Researcher: A histidine sits in a loop beside a stretch of leucines on our target, the ascorbate-specific PTS system EIIA component from Bacillaceae. Its sequence is: MLDQILNTQLIQFKDQLNTWEEAIQLAAAPLIEKDSIEQTYVDKIISNTKELGPYYVLGPNIALPHARPEFGVKQMGLSFLVMKEPVWFSDKDHHKVQLIIVLAAVDNQSHLEALSELAAVLGEELNVKQLIHSKSKDDFLEQLFSFIQ

The starting binder, a 65-residue minibinder, is: SEEEEIEKLVDEIIEVLKEWAPEPSVLKIIFKAFRIIKKGRKKKNLKKLLEDVKEELEEIVKKLQ

Here is the predicted structure of the unmutated complex.
């Protein structure tokens, strides 16, 4: 699945961002440009975070922002934002994030399939560290695919 | 066989995860379950790990109902 929907245009590097809202908006931008999601999807992610807290912060330095498909997903998509300096998604120390992966799935099956592939990659802290310290978008993508194998 | 029991547990877990996949409270258990299913195949205690995941998932789903 991921090999069919990923390319370097979905990967961004930034040194620092001011807020988690700004980080989510920037991370989602490539998906909006491809018409994979509408702005309403991003708005729903942000509103859900404010209401429920950052439930998609999964571990050291990783967030997987997403919302239900009916809130503006048009096509399956993933995008990646790597930040040199972390952004905090709450006051809690374990909510600092350097890698944001926006997930847009059109249905429950696609949602679960994407998570299953990501779990194989992101379940190893070393893999996460390597992705965060990628030298380029090509390096990031090559590493990601090697971890999926 | 134990191998058949493991495959049944995996199938049961996946069916429940598929039903509830987009729910916020299920996200972390999805990640945990697939890490065990994909990376835990060589562990001696795989069956116990899957039984624990299934039990945790059932508790989460009970709260959603």
């Amino acid at each position: 699945m991921l090999d069919q929907i990923l390319n370097t245009q979905l990967i961004q590097f930034k040194d620092q961002l001011n807020t988690w809202e700004e980080a989510i908006q920037l991370a989602a931008a490539p998906l909006i440009e491809k018409d994979s999601i509408e702005q309403t999807y991003v708005d729903k992610i942000i509103s859900n975070t404010k209401e429920l807290g950052p439930y998609y912060v999964l571990g050291p330095n990783i967030a997987l922002p997403h919302a239900r498909p009916e809130f503006g997903v048009k096509q399956m998509g993933l995008s990646f934002l790597v930040m040199k300096e972390p952004v905090w998604f709450s006051d809690k120390d374990h909510h600092k994030v350097q890698l944001i992966i926006v997930l847009a799935a059109v249905d429950n099956q696609s949602h679960l399939e994407a998570l299953s592939e990501l779990a194989a990659v992101l379940g190893e802290e070393l893999n996460v560290k390597q992705l965060i310290h990628s030298k380029s978008k090509d390096d990031f993508l090559e590493q990601l695919f090697s971890f999926i194998q | 066989s134990e191998e058949e029991e493991i495959e049944k547990l995996v199938d049961e877990i996946i069916e429940v995860l598929k039903e509830w996949a987009p729910e916020p409270s299920v996200l972390k258990i999805i990640f945990k379950a697939f890490r065990i299913i994909k990376k835990g195949r060589k562990k001696k205690n795989l069956k116990k790990l899957l039984e624990d995941v299934k039990e945790e998932l059932e508790e989460i789903v009970k709260k959603l109902q």

How should I read the results?

Modeller: Every structure and outcome is computed, not measured. Each design mutates one binder residue of the incumbent, the best design so far, and is compared with it.

Researcher: What does Phe31Arg do?

Modeller: It is computed to be strongly unfavorable. Phe31, in the binder's second helix, rests against target Leu58, Leu118, Ala119 and Leu122. Arginine yields no reliable pose, probably because this greasy patch cannot accommodate a charge.

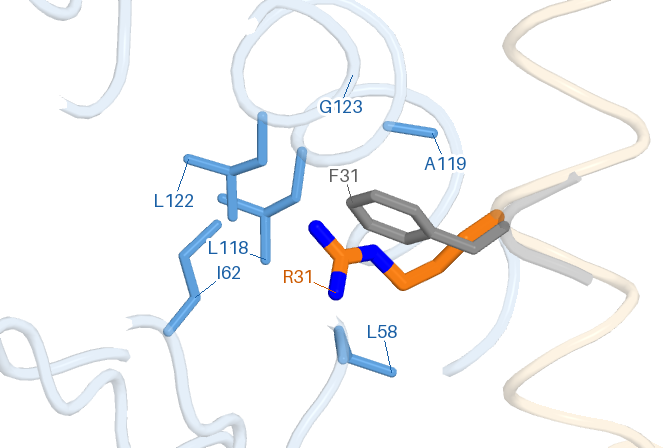
Phe31Arg overlaid on the earlier pose near target Leu58, Leu118 and Leu122, with the old side chain gray, the new orange and target residues blue. Dashes in these pictures mark polar contacts in a single prediction; some don't hold up in repeat predictions, and the text doesn't count them.

Researcher: And Pro24Ile?

Modeller: The predicted effect is strongly negative. Pro24, early in that helix, touches target Leu52 and Tyr55, whereas the isoleucine design cannot be placed confidently. Proline's compact ring and fixed backbone may both matter.

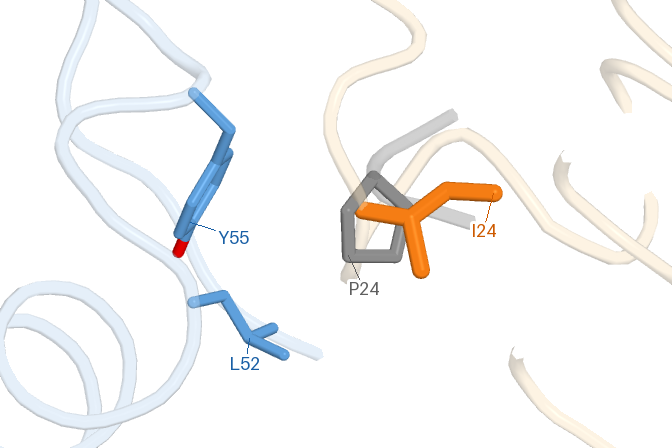
Pro24Ile overlaid on the earlier pose, with target Leu52 and Tyr55.

Researcher: How about Lys38His, further along the helix?

Modeller: It is expected to enhance affinity. Lysine merely lies against target Ser116. Histidine hydrogen-bonds to that serine's side chain and backbone and touches target Ala120, plausibly anchoring the helix. This becomes the incumbent.

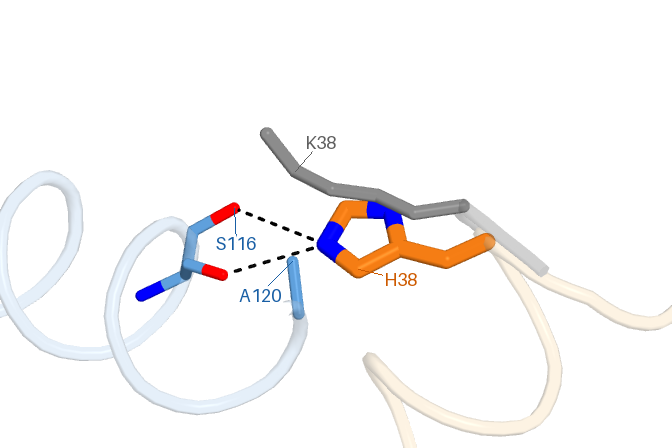
Lys38His with target Ser116 and Ala120.

Researcher: What about Glu19Gln, in the first helix?

Modeller: The predicted effect is neutral, so Glu19 stays. Both residues make a backbone hydrogen bond with target Asn108, which apparently needs no side-chain charge.

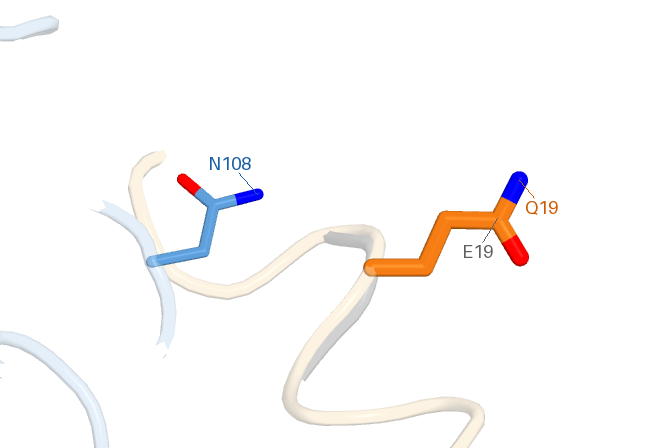
Glu19Gln with target Asn108.

Researcher: And Lys39Ser?

Modeller: The modelled interaction is essentially unchanged, and Lys39 stays. Serine gives up lysine's salt bridge to target Glu124 and makes no lasting contact, so that ion pair seems to contribute little.

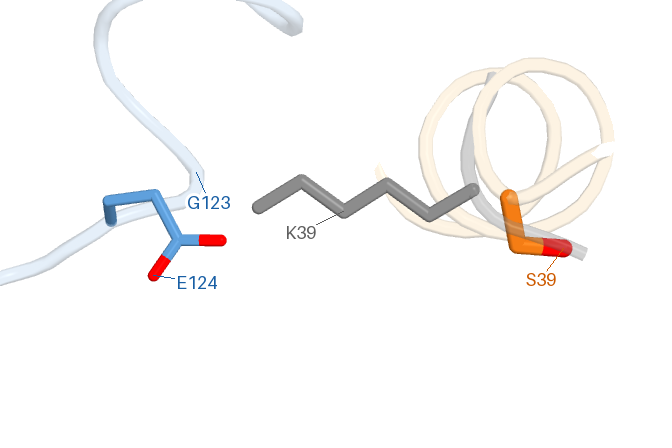
Lys39Ser with target Gly123 and Glu124.

Researcher: What happens with His38Ile?

Modeller: It is expected to hurt badly. No dependable pose emerges. Isoleucine's side chain cannot reproduce histidine's hydrogen bonding with target Ser116, and its branched shape may fit poorly.

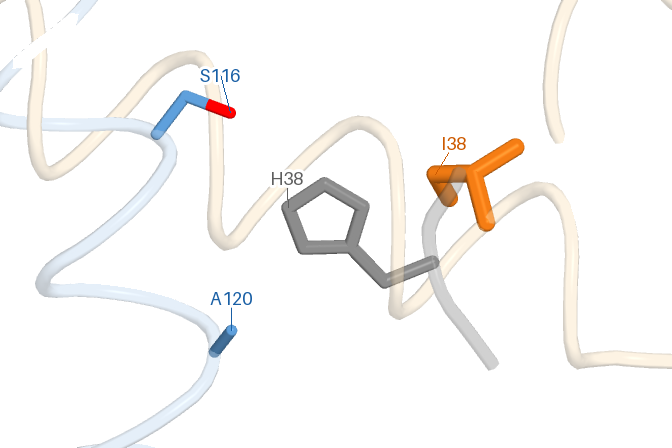
His38Ile overlaid on the earlier pose, with target Ser116 and Ala120.

Researcher: And His38Ser?

Modeller: The modelled interaction gets weaker. Serine holds no steady contact where histidine meets target Ser116 and Ala120. It can hydrogen-bond but is probably too short, so His38 stays.

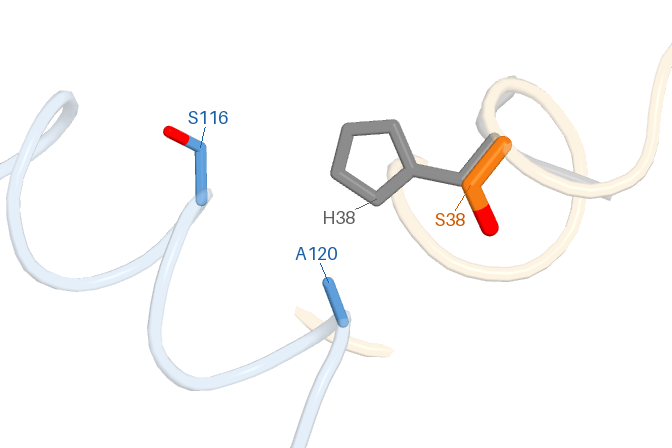
His38Ser with target Ser116 and Ala120.

Researcher: What does Ala21Lys do in the binder's loop?

Modeller: It is computed to be highly unfavorable. Ala21 nestles against target His111, with a backbone hydrogen bond between them. Lysine leaves the pose uncertain, suggesting too little room for a long, charged side chain.

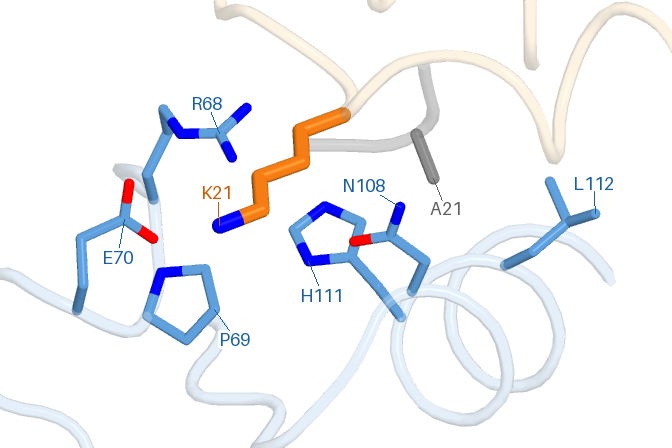
Ala21Lys overlaid on the earlier pose, near target Arg68, Asn108 and His111.

Researcher: And next door, Pro22Gly?

Modeller: The predicted effect is negative. Proline lies against target Arg68 and Asn108. Glycine makes only a backbone hydrogen bond with Asn108, while binder Ala21 shifts its packing from target His111 to Asn108. Losing the ring's contact surface is a likely cost.

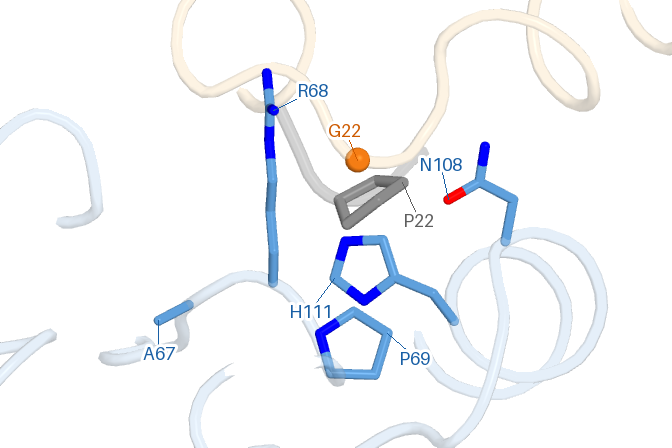
Pro22Gly with target Arg68, Pro69, Asn108 and His111.

Researcher: How does Leu27Thr fare, in the second helix?

Modeller: It is expected to help. Leucine touches target Tyr56, Leu58, His66 and Leu115. Threonine keeps only His66, the loop histidine, but adds a hydrogen bond to it, which may outweigh the lost packing. Contacts also shift in the binder's loop, and binder Lys28 reaches target Tyr55. This is the new incumbent.

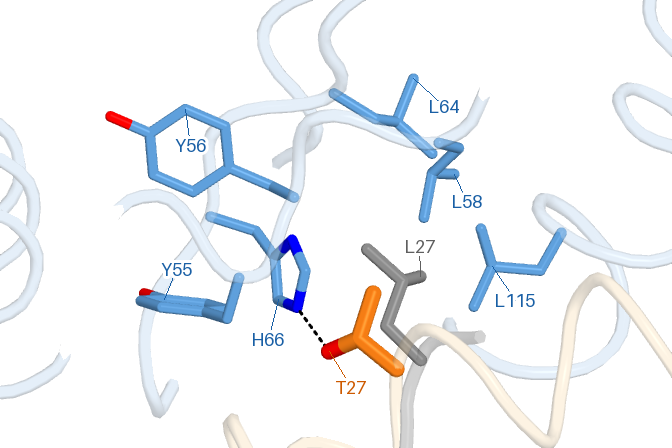
Leu27Thr with target Tyr56, Leu58, His66 and Leu115.

Researcher: And Lys28Pro?

Modeller: That mutation is expected to reduce affinity. Position 28 swaps target Tyr55 for Leu58, and binder Thr27 and Phe31 each gain a contact. These changes don't explain the decline, though proline may strain the helix.

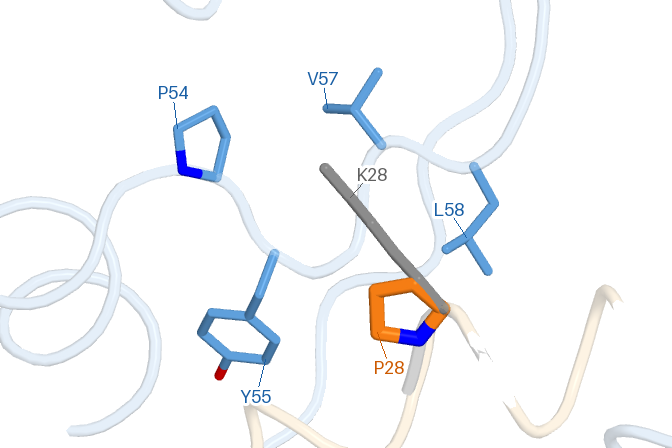
Lys28Pro with target Tyr55 and Leu58.

Researcher: What about Pro22Lys?

Modeller: It is computed to be unfavorable. Proline now touches target Arg68, Pro69 and His111. Lysine keeps Pro69, reaches Asn108 and forms a salt bridge with Glu70, but loses Arg68 and His111. The new ion pair apparently cannot replace a ring's packing there.

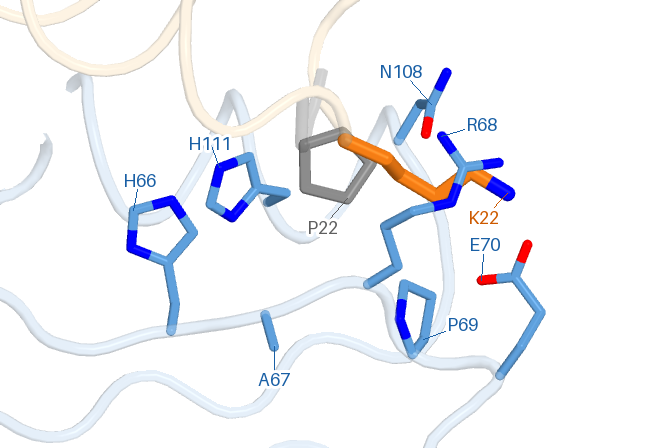
Pro22Lys with target Arg68, Pro69, Glu70, Asn108 and His111.

Researcher: And Glu23Val, also in the loop?

Modeller: The modelled interaction gets weaker. Glutamate forms a salt bridge with target Arg68, which valine only grazes. This charge pair does seem useful, and Glu23 stays.

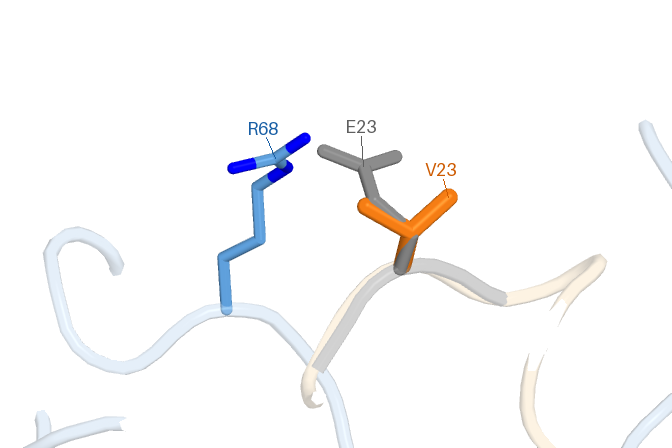
Glu23Val with target Arg68.

Researcher: What does Phe31Leu do?

Modeller: The predicted effect is strongly negative. Leucine keeps the contacts with target Leu58, Ala119 and Leu122 and adds Leu115, yet binder Lys28, His38 and Lys39 each lose one. The aromatic ring's bulk may seat the whole helix, so hydrophobicity alone seems insufficient.

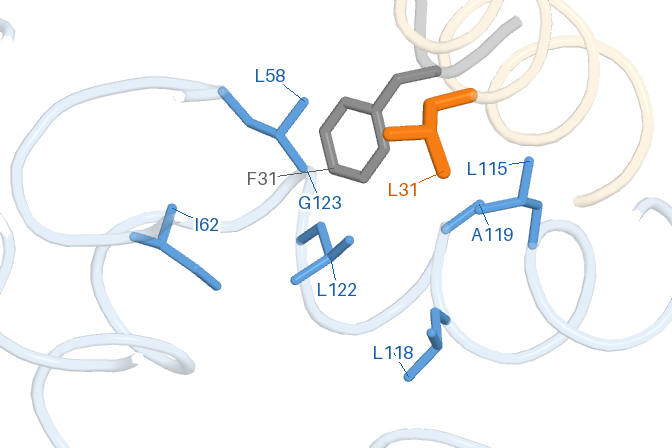
Phe31Leu with target Leu58, Leu115, Ala119 and Leu122.

Researcher: How about Leu17Val, in the first helix?

Modeller: It is expected to hurt. Both residues touch target Leu112, and binder Phe34 gains target Leu115, so the contacts offer no clear reason. Valine is shorter and less suited to helices, and either could matter.

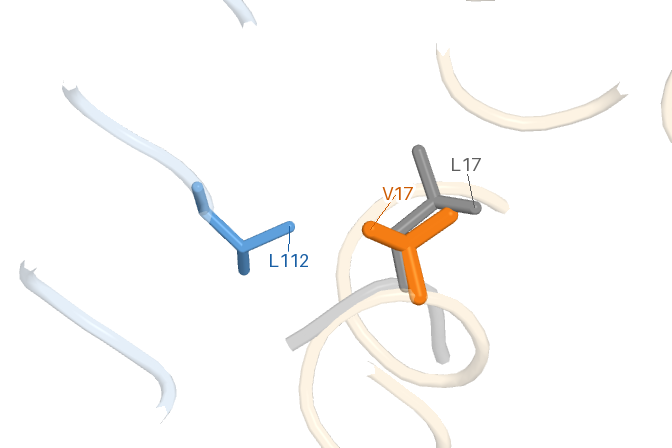
Leu17Val with target Leu112.

Researcher: And Pro22Phe?

Modeller: It is expected to enhance affinity greatly. Phenylalanine keeps proline's contacts with target Arg68, Pro69 and His111 and adds Asp107 and Asn108. Its broad ring probably covers this largely polar surface better than proline, glycine or lysine. Binder Ala21 also regains its backbone hydrogen bond with target His111. This becomes the incumbent.

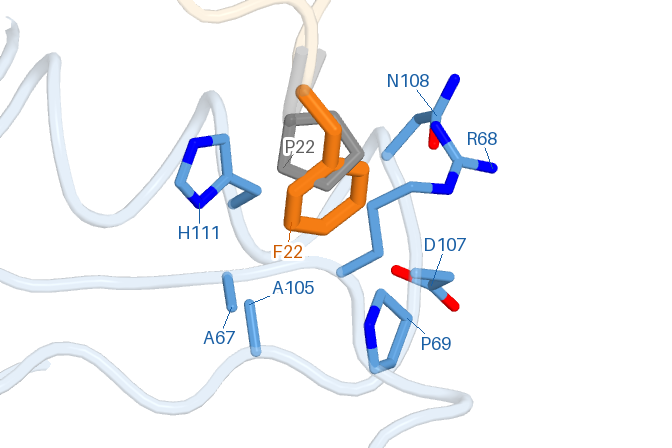
Pro22Phe with target Arg68, Pro69, Asp107, Asn108 and His111.

Researcher: Which design is best overall?

Modeller: That one, carrying Lys38His, Leu27Thr and Pro22Phe. Its modelled interaction is much stronger than the starting design's, and its interface is confidently predicted. The sequence is: SEEEEIEKLVDEIIEVLKEWAFEPSVTKIIFKAFRIIHKGRKKKNLKKLLEDVKEELEEIVKKLQ

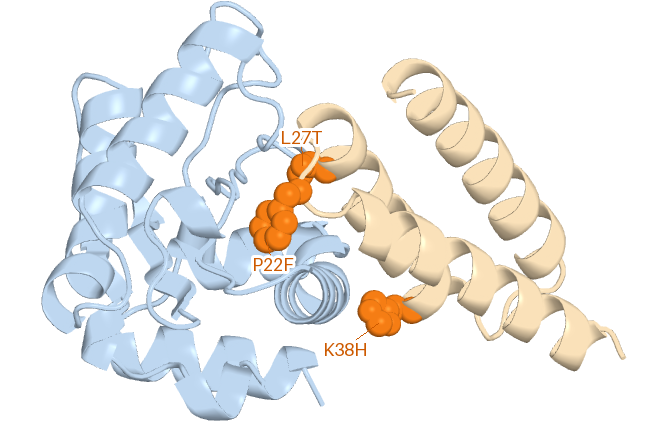
The final complex, with the target pale blue, the binder pale orange and side chains that differ from the start as orange spheres.

Researcher: So what does this target want from a binder?

Modeller: The predictions favor two aromatic anchors: binder Phe31 on the hydrophobic patch around target Leu58 and Leu122, and Phe22 between target Arg68, Pro69 and His111. They also favor polar side chains that reach a partner, with Thr27 bonding to target His66 and His38 to target Ser116.

Around these, they favor Leu17 against target Leu112, a small Ala21, and Pro24 against target Leu52 and Tyr55. Glutamate is preferred over valine at binder position 23, although its salt bridge is not among the final design's contacts. Binder positions 19 and 39 tolerate the polar swaps tried.

The changes they suggest avoiding in the binder are a charged or smaller side chain at 31, lysine at 21, glycine or lysine at 22, isoleucine at 24, proline at 28, valine at 17, and a short or purely hydrophobic side chain at 38.